Scientist: The target is a tRNA synthetase RNA-binding protein from Thermosipho, possibly a single domain of it: MRLDKFLKETRIIKRRTIAQQLAKNGKIIRNNIALKPASEIRSGDELELFLRSRFLKIRVLSEKEYEVIEEKKIWGG

The starting nanobody is: QLQLVESGGGLVQAGGSMRLSCAASRNILRFFVGWHRQAPGKQRELVAKILIFDSKYADSVKGRFTISRDNTKNTVYLQMNSLKVEDTAVYYCAAENIINGGPYWGQGTQVTVSS

Folding the sequences together gives this model.
């Protein structure tokens, strides 16, 4: 499943084009590697998302499900 | 457990340019990394900081300074252009893990801008 589609389908990001921009800007990390919009996402993957005002770490459960491992405010200082 | 080493400082004429480097002893991908400076008799102030590829700058340096990173070298850079005498200070690299905190400080590098 594509990263950009996963982010949209799970509603982590409302619009697929915004999810694509985040990935292109290096904001979505798996295993210390920035993912591309078309990167394949699988169950068990841990993703780190550097959003505008927060850091979110998730575990992929399925094509439509994830769990939050960690969440922290950033840039709020 | 994390060591930071600044380099690149020295003497430069006003209007000139200089690039500082901050080399980290290990991966700093998940760190806020920033440059601070302290002029004689003044308090240390934030100059710029970066997380991933998002950055913020002090107003006094916007448009003149650029912070960047090279993750393959665990290094953060400060490109300083259009230098002014008031930019004279000791420049310190600092890193703070977004989860576990910090900060870790480098030793500082002197930048002197002559008129």
């Amino acid at each position: 499943m594509r990263l950009d589609k996963f982010l949209k389908e799970t509603r982590i990001i409302k619009r697929r084009t915004i999810a694509q921009q985040l990935a292109k800007n290096g904001k979505i990390i798996r295993n210390n590697i920035a993912l591309k919009p078309a990167s394949e996402i699988r169950s068990g993957d841990e993703l780190e998302l550097f959003l505008r005002s927060r850091f979110l770490k998730i575990r992929v459960l399925s094509e439509k499900e994830y769990e939050v491992i960690e969440e922290k405010k950033i840039w709020g200082g | 457990q994390l060591q930071l080493v600044e380099s690149g400082g020295g003497l430069v004429q006003a209007g000139g340019s200089m690039r500082l480097s901050c080399a980290a002893s290990r991966n700093i991908l998940r760190f806020f990394v920033g440059w601070h400076r302290q002029a004689p008799g003044k308090q240390r102030e934030l100059v710029a900081k970066i997380l991933i590829f998002d950055s913020k700058y002090a107003d006094s340096v916007k448009g003149r300074f650029t912070i960047s990173r090279d993750n393959t070298k665990n290094t953060v850079y400060l490109q300083m252009n259009s230098l002014k005498v008031e930019d004279t200070a000791v420049y310190y690299c600092a890193a703070e893990n977004i989860i576990n905190g910090g900060p870790y400080w480098g030793q500082g590098t002197q930048v002197t801008v002559s008129s």

Where do they meet?

Colleague: The target offers a hydrophobic surface made of F50 and F55 on strands and I74 and W75 in a loop. The site also includes its polar N25 and N32 and charged K27, E48, E70 and K72. Numbering runs sequentially along each chain, with no antibody scheme. Every structure here, and every gain, loss or neutral effect, is a computational estimate rather than a measurement. Each design is compared with the template, the best one so far.

Scientist: What happens with S55T in the binder's CDR2, plus I98V and I99V in CDR3?

Colleague: The calculation disfavors them. In the template, I98 rests on target F50 and F55, I99 on target F55 and E70, and S55 only grazes target W75. Each valine removes a carbon, which may thin the packing, but the mutant cannot be placed reliably enough to tell.

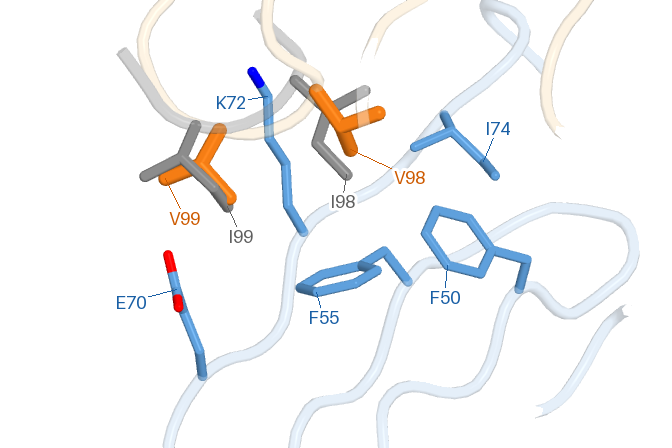
I98V and I99V near target F50, F55 and E70, with old side chains gray, new ones orange and target residues blue. In every panel, a dashed line is a polar contact in that particular model; the description keeps to bonds found in a majority of the models.

Scientist: And K56Y with G101N?

Colleague: That pair is predicted to weaken binding. K56 in CDR2 lies against target W75 and hydrogen-bonds to its backbone, while G101 in CDR3 has no lasting contact. Tyrosine may not reproduce lysine's bond, though the new arrangement is uncertain.

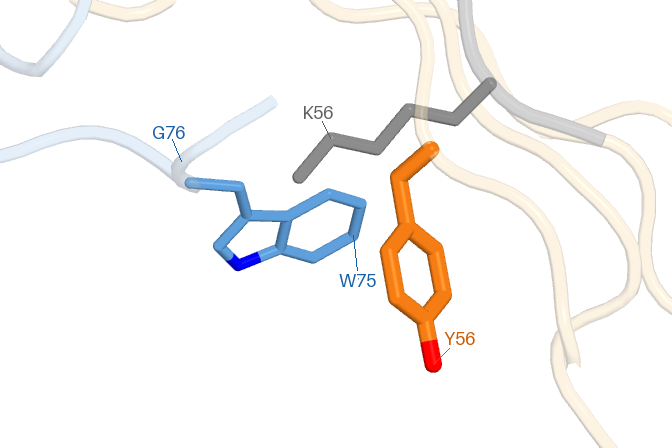
K56Y beside target W75 and G76.

Scientist: How about R30H and F32E in CDR1, with I99P?

Colleague: They are strongly disfavored, and no dependable pose emerges. R30 has a salt bridge to target E48 and a hydrogen bond to target N32, while F32 covers target I74 and W75. Burying glutamate there could be costly, and proline could distort CDR3, but the three effects are not separated.

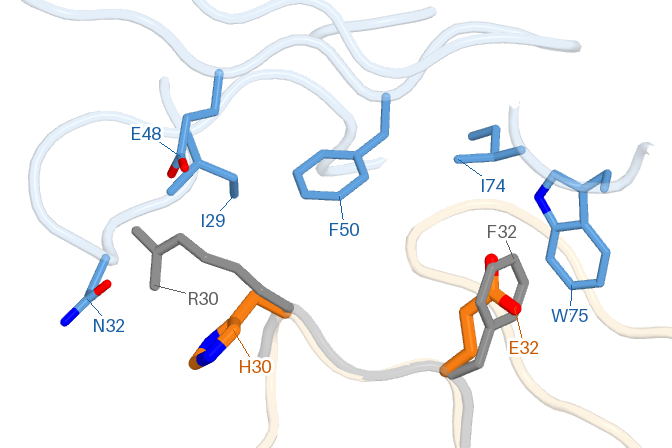
R30H and F32E overlaid on the template's pose, near target N32, E48, I74 and W75.

Scientist: What about F53V with I99V?

Colleague: Predicted binding is about unchanged, so the template stays. In CDR2, V53 settles against target N25, which F53 only brushes, and V99 still reaches target F55 and E70. Binder L29, R30 and I52 gain contacts with target I29, F50 and G26, respectively, without a net benefit.

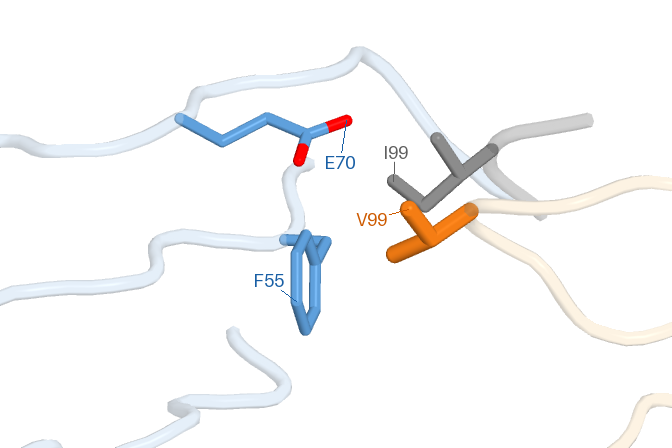
I99V beside target F55 and E70.

Scientist: Suppose the mutations are L29N, L51I and S55R.

Colleague: Binding is expected to weaken. L29 in CDR1 touches target N32, and L51 in CDR2 nestles among target F50, I74 and W75. Isoleucine branches earlier and might fit that patch less well, but polar N29 or bulky R55 on the binder could also matter. The mutant's placement is unresolved.

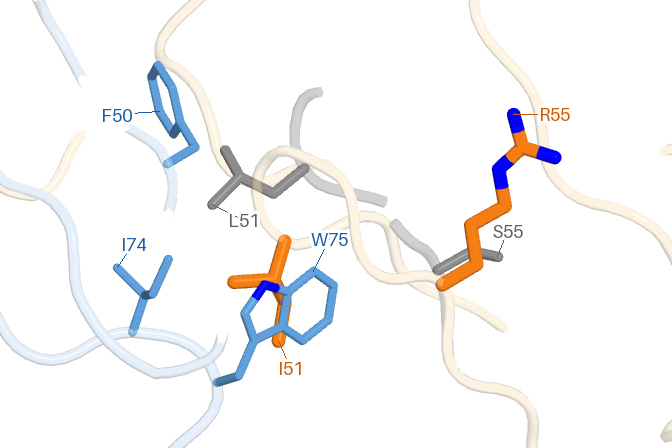
L51I and S55R superimposed on the template's pose, with target F50, I74 and W75.

Scientist: And F32A, S55T and I98V together?

Colleague: This design is disfavored, with no trustworthy geometry. Alanine removes the ring that meets target I74 and W75, and valine shortens the side chain on target F50 and F55. Lost hydrophobic coverage is a plausible cause.

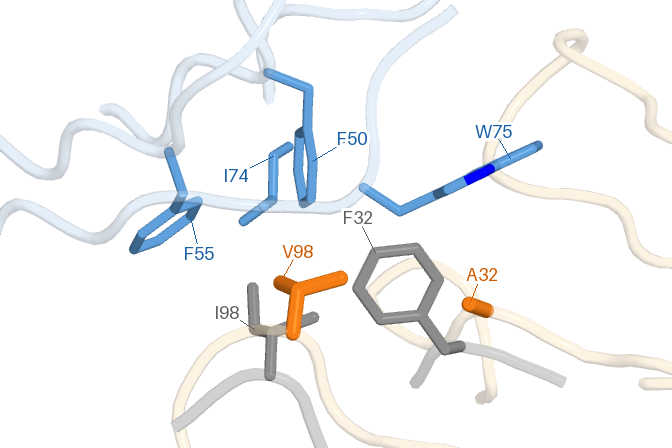
I98V and F32A with target F50, F55, I74 and W75.

Scientist: What do F53V, N97H and G101N do?

Colleague: They are predicted to strengthen binding, and all three enter the template. V53 again meets target N25, and binder L29 picks up target I29. Neither H97 nor N101 in CDR3 holds a steady contact. Since F53V is neutral alongside I99V, the contacts alone do not explain the gain.

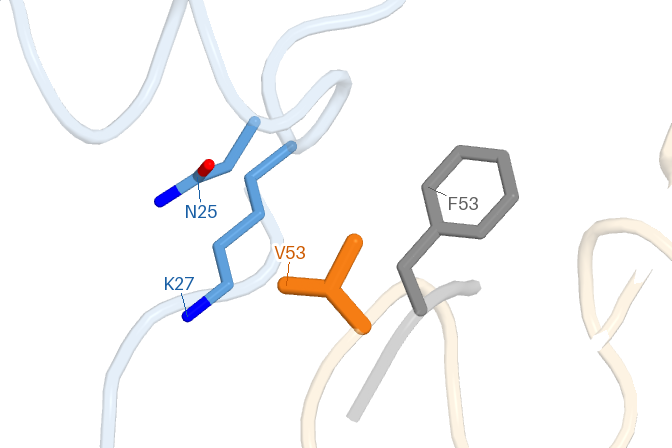
F53V near target N25 and K27.

Scientist: On that template, what about L29I and I98V?

Colleague: The calculation sees little difference, and neither is kept. Binder residue 29 touches target I29 either way. V98 retains target F55 but loses F50, suggesting that this particular contact is dispensable here.

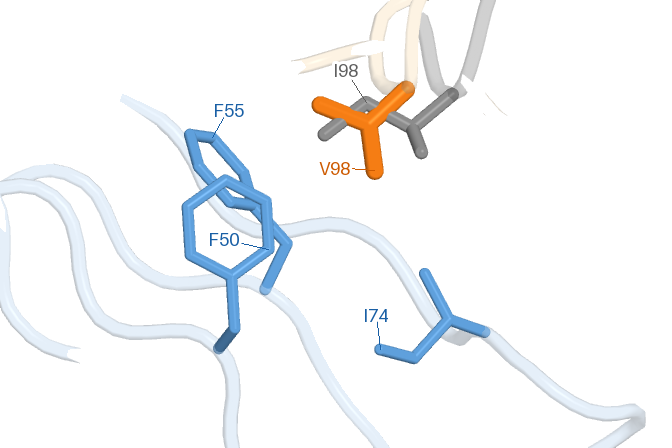
I98V with target F50, F55 and I74.

Scientist: How does F32V with K49Y fare?

Colleague: It is predicted to weaken binding greatly. Both F32 and CDR2's K49 lean on target W75, and F32 also meets target I74. Shrinking one while putting a ring on the other may spoil the fit around the tryptophan, although no reliable structure confirms that.

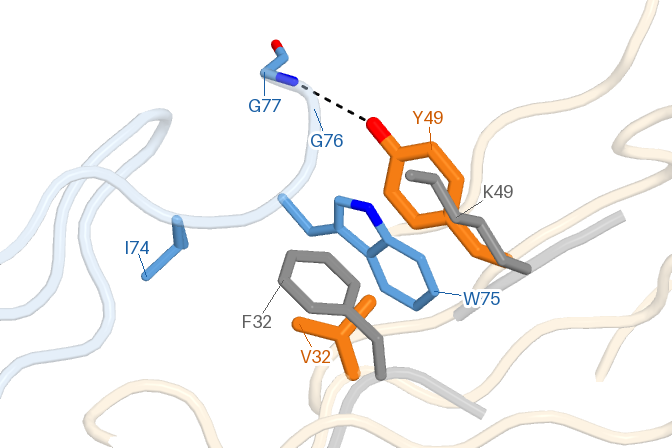
F32V and K49Y near target I74 and W75.

Scientist: And R30H with G102A?

Colleague: The calculation strongly favors this pair, which becomes part of the template. Arginine's salt bridge to target E48 and hydrogen bond to target N32 give way to a histidine that lies against E48 and hydrogen-bonds to it. Binder L29 regains target N32. The compact ring may suit this spot, while A102, with no steady contact, might stiffen CDR3. Either could supply the gain. It also suggests that the earlier loss with R30H owes more to F32E or I99P.

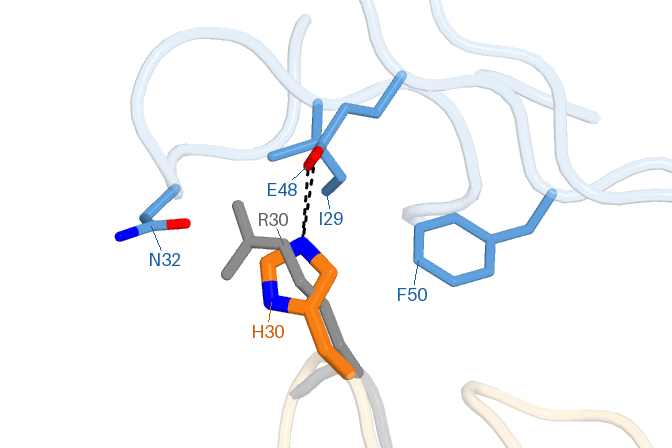
R30H among target I29, N32, E48 and F50.

Scientist: What follows from L29I, F32A and N101G?

Colleague: Predicted binding falls sharply. A32 no longer reaches target I74 or W75, binder I29 keeps target I29 but loses N32, and G101 gives up asparagine's faint touch on target K72. The missing aromatic ring is a likely contributor, though it is not isolated.

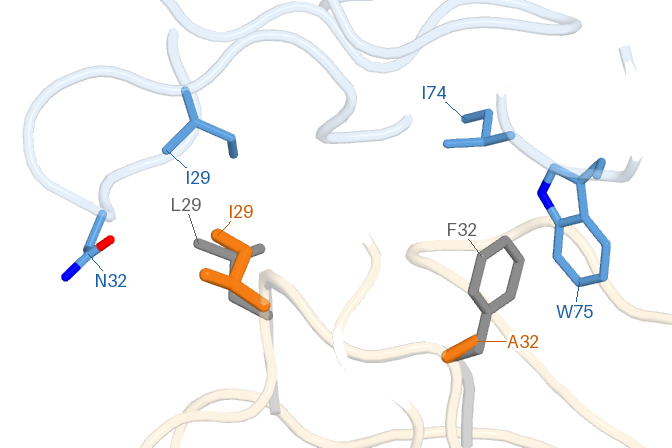
L29I and F32A with target I29, N32, I74 and W75.

Scientist: What about H30E, D54Y and I99V?

Colleague: They are heavily disfavored, leaving the pose uncertain. E30 would put a negative charge beside target E48, inviting repulsion. D54 in CDR2 rests on target W75 and forms a salt bridge with target K27, which tyrosine cannot preserve. In this template, I99 also packs against target K72 and makes a backbone hydrogen bond to it, so shortening it might now cost more.

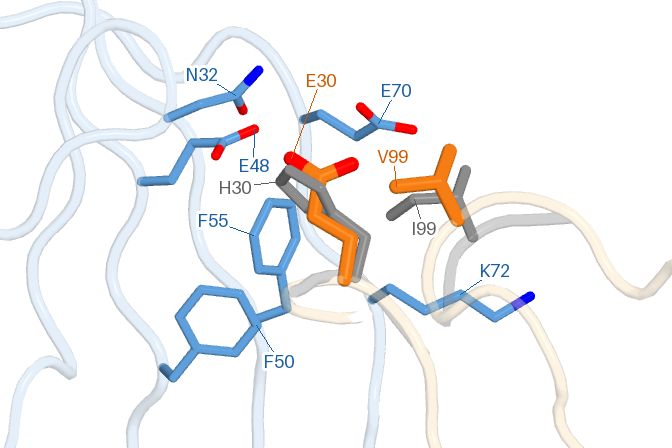
I99V and H30E overlaid on the template's pose, near target E48, F55, E70 and K72.

Scientist: And L29F with V53I?

Colleague: Much weaker binding is predicted. Yet F29 keeps target I29 and N32, and I53 keeps target N25 while adding K27. Both side chains are larger, so crowding is possible, but the contacts do not account for the drop.

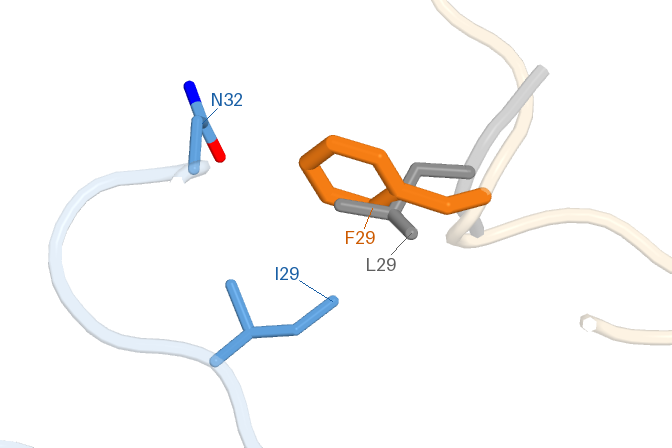
L29F beside target I29 and N32.

Scientist: What if V53F and N101G restore those two starting residues?

Colleague: That is strongly disfavored by the calculation, and the binder shifts. F53 leaves target N25 for target I18, L22, L51 and R52, while G101 loses the light contact with target K72. Binder F32 and K49 come off target W75, and H30 stops packing against target E48. New contacts, including H30 with target F50 and a backbone hydrogen bond between binder I52 and target N25, apparently do not compensate. The large ring may be drawing the binder out of place.

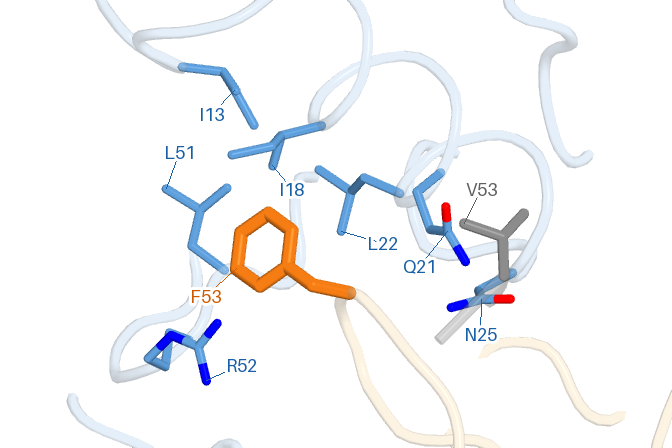
V53F with the old binder laid onto the new pose, near target I18, L22, N25, L51 and R52.

Scientist: How do D54Y and S55Q compare with the template?

Colleague: They are expected to weaken binding substantially, and no clear docking arrangement appears. S55 only skims target W75, whereas D54 pairs with target K27. Both designs containing D54Y fare badly, pointing to that salt bridge without proving its role.

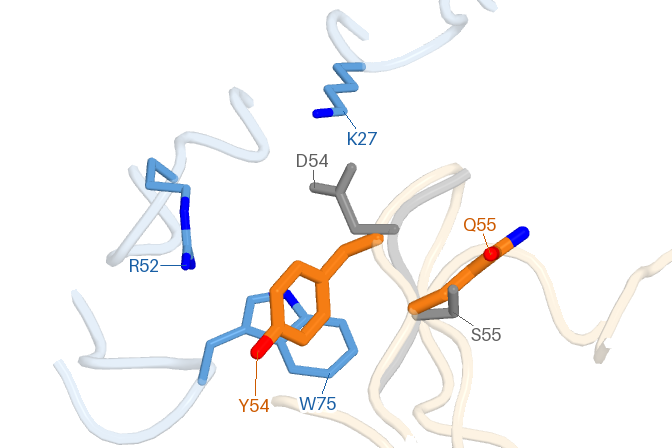
D54Y and S55Q superimposed on the template's pose, with target K27, R52 and W75.

Scientist: And F32W, S55M and I98W?

Colleague: The calculation disfavors them by a wide margin. F32 already fits against target I74 and W75, and I98 against target F50 and F55. Tryptophans may be too bulky there, and methionine adds length near target W75. Without a credible pose, that remains an inference.

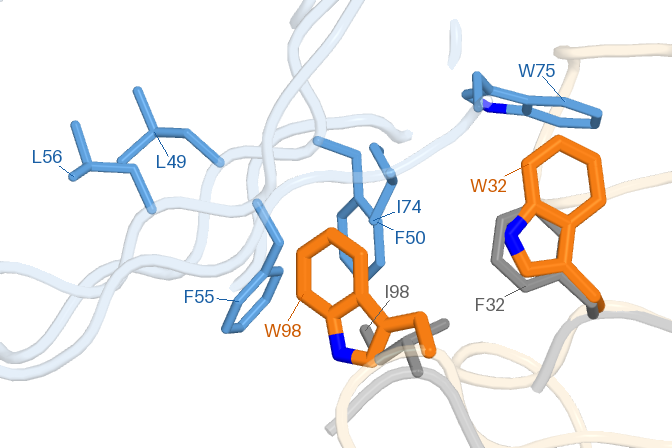
I98W and F32W overlaid on the template's pose, near target F50, F55, I74 and W75.

Scientist: Which design is best overall?

Colleague: The one carrying R30H, F53V, N97H, G101N and G102A. It is strongly favored over the start, with moderate confidence in its predicted interface. Its sequence is: QLQLVESGGGLVQAGGSMRLSCAASRNILHFFVGWHRQAPGKQRELVAKILIVDSKYADSVKGRFTISRDNTKNTVYLQMNSLKVEDTAVYYCAAEHIINNAPYWGQGTQVTVSS

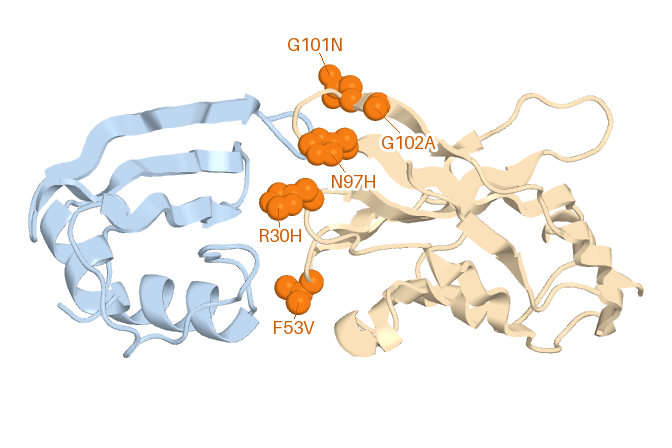
The whole final complex, with the target pale blue, the binder pale orange and side chains that differ from the start as orange spheres.

Scientist: So what does this target want from a binder?

Colleague: The predictions favor closely fitted hydrophobic coverage. Binder F32 covers target I74 and W75, L51 spans target F50 and W75, and I52 meets target F50. In CDR3, aliphatic I98 and I99 cover target F50 and F55 and reach target E70 and K72. Binder K49 adds packing on target W75.

Around that core, they favor an acidic D54 facing target K27, a hydrogen-bonding H30 at target E48, a small V53 against target N25, and a medium-sized L29 by target I29 and N32. Binder H97, N101 and A102 accompany the gains, but their roles are unclear.

They disfavor designs that replace F32, remove the charge at 54, put an acid opposite target E48, or add bulk at binder positions 29, 53 and 98. Because these mutations come in combinations, the overall pattern is better supported than any single substitution.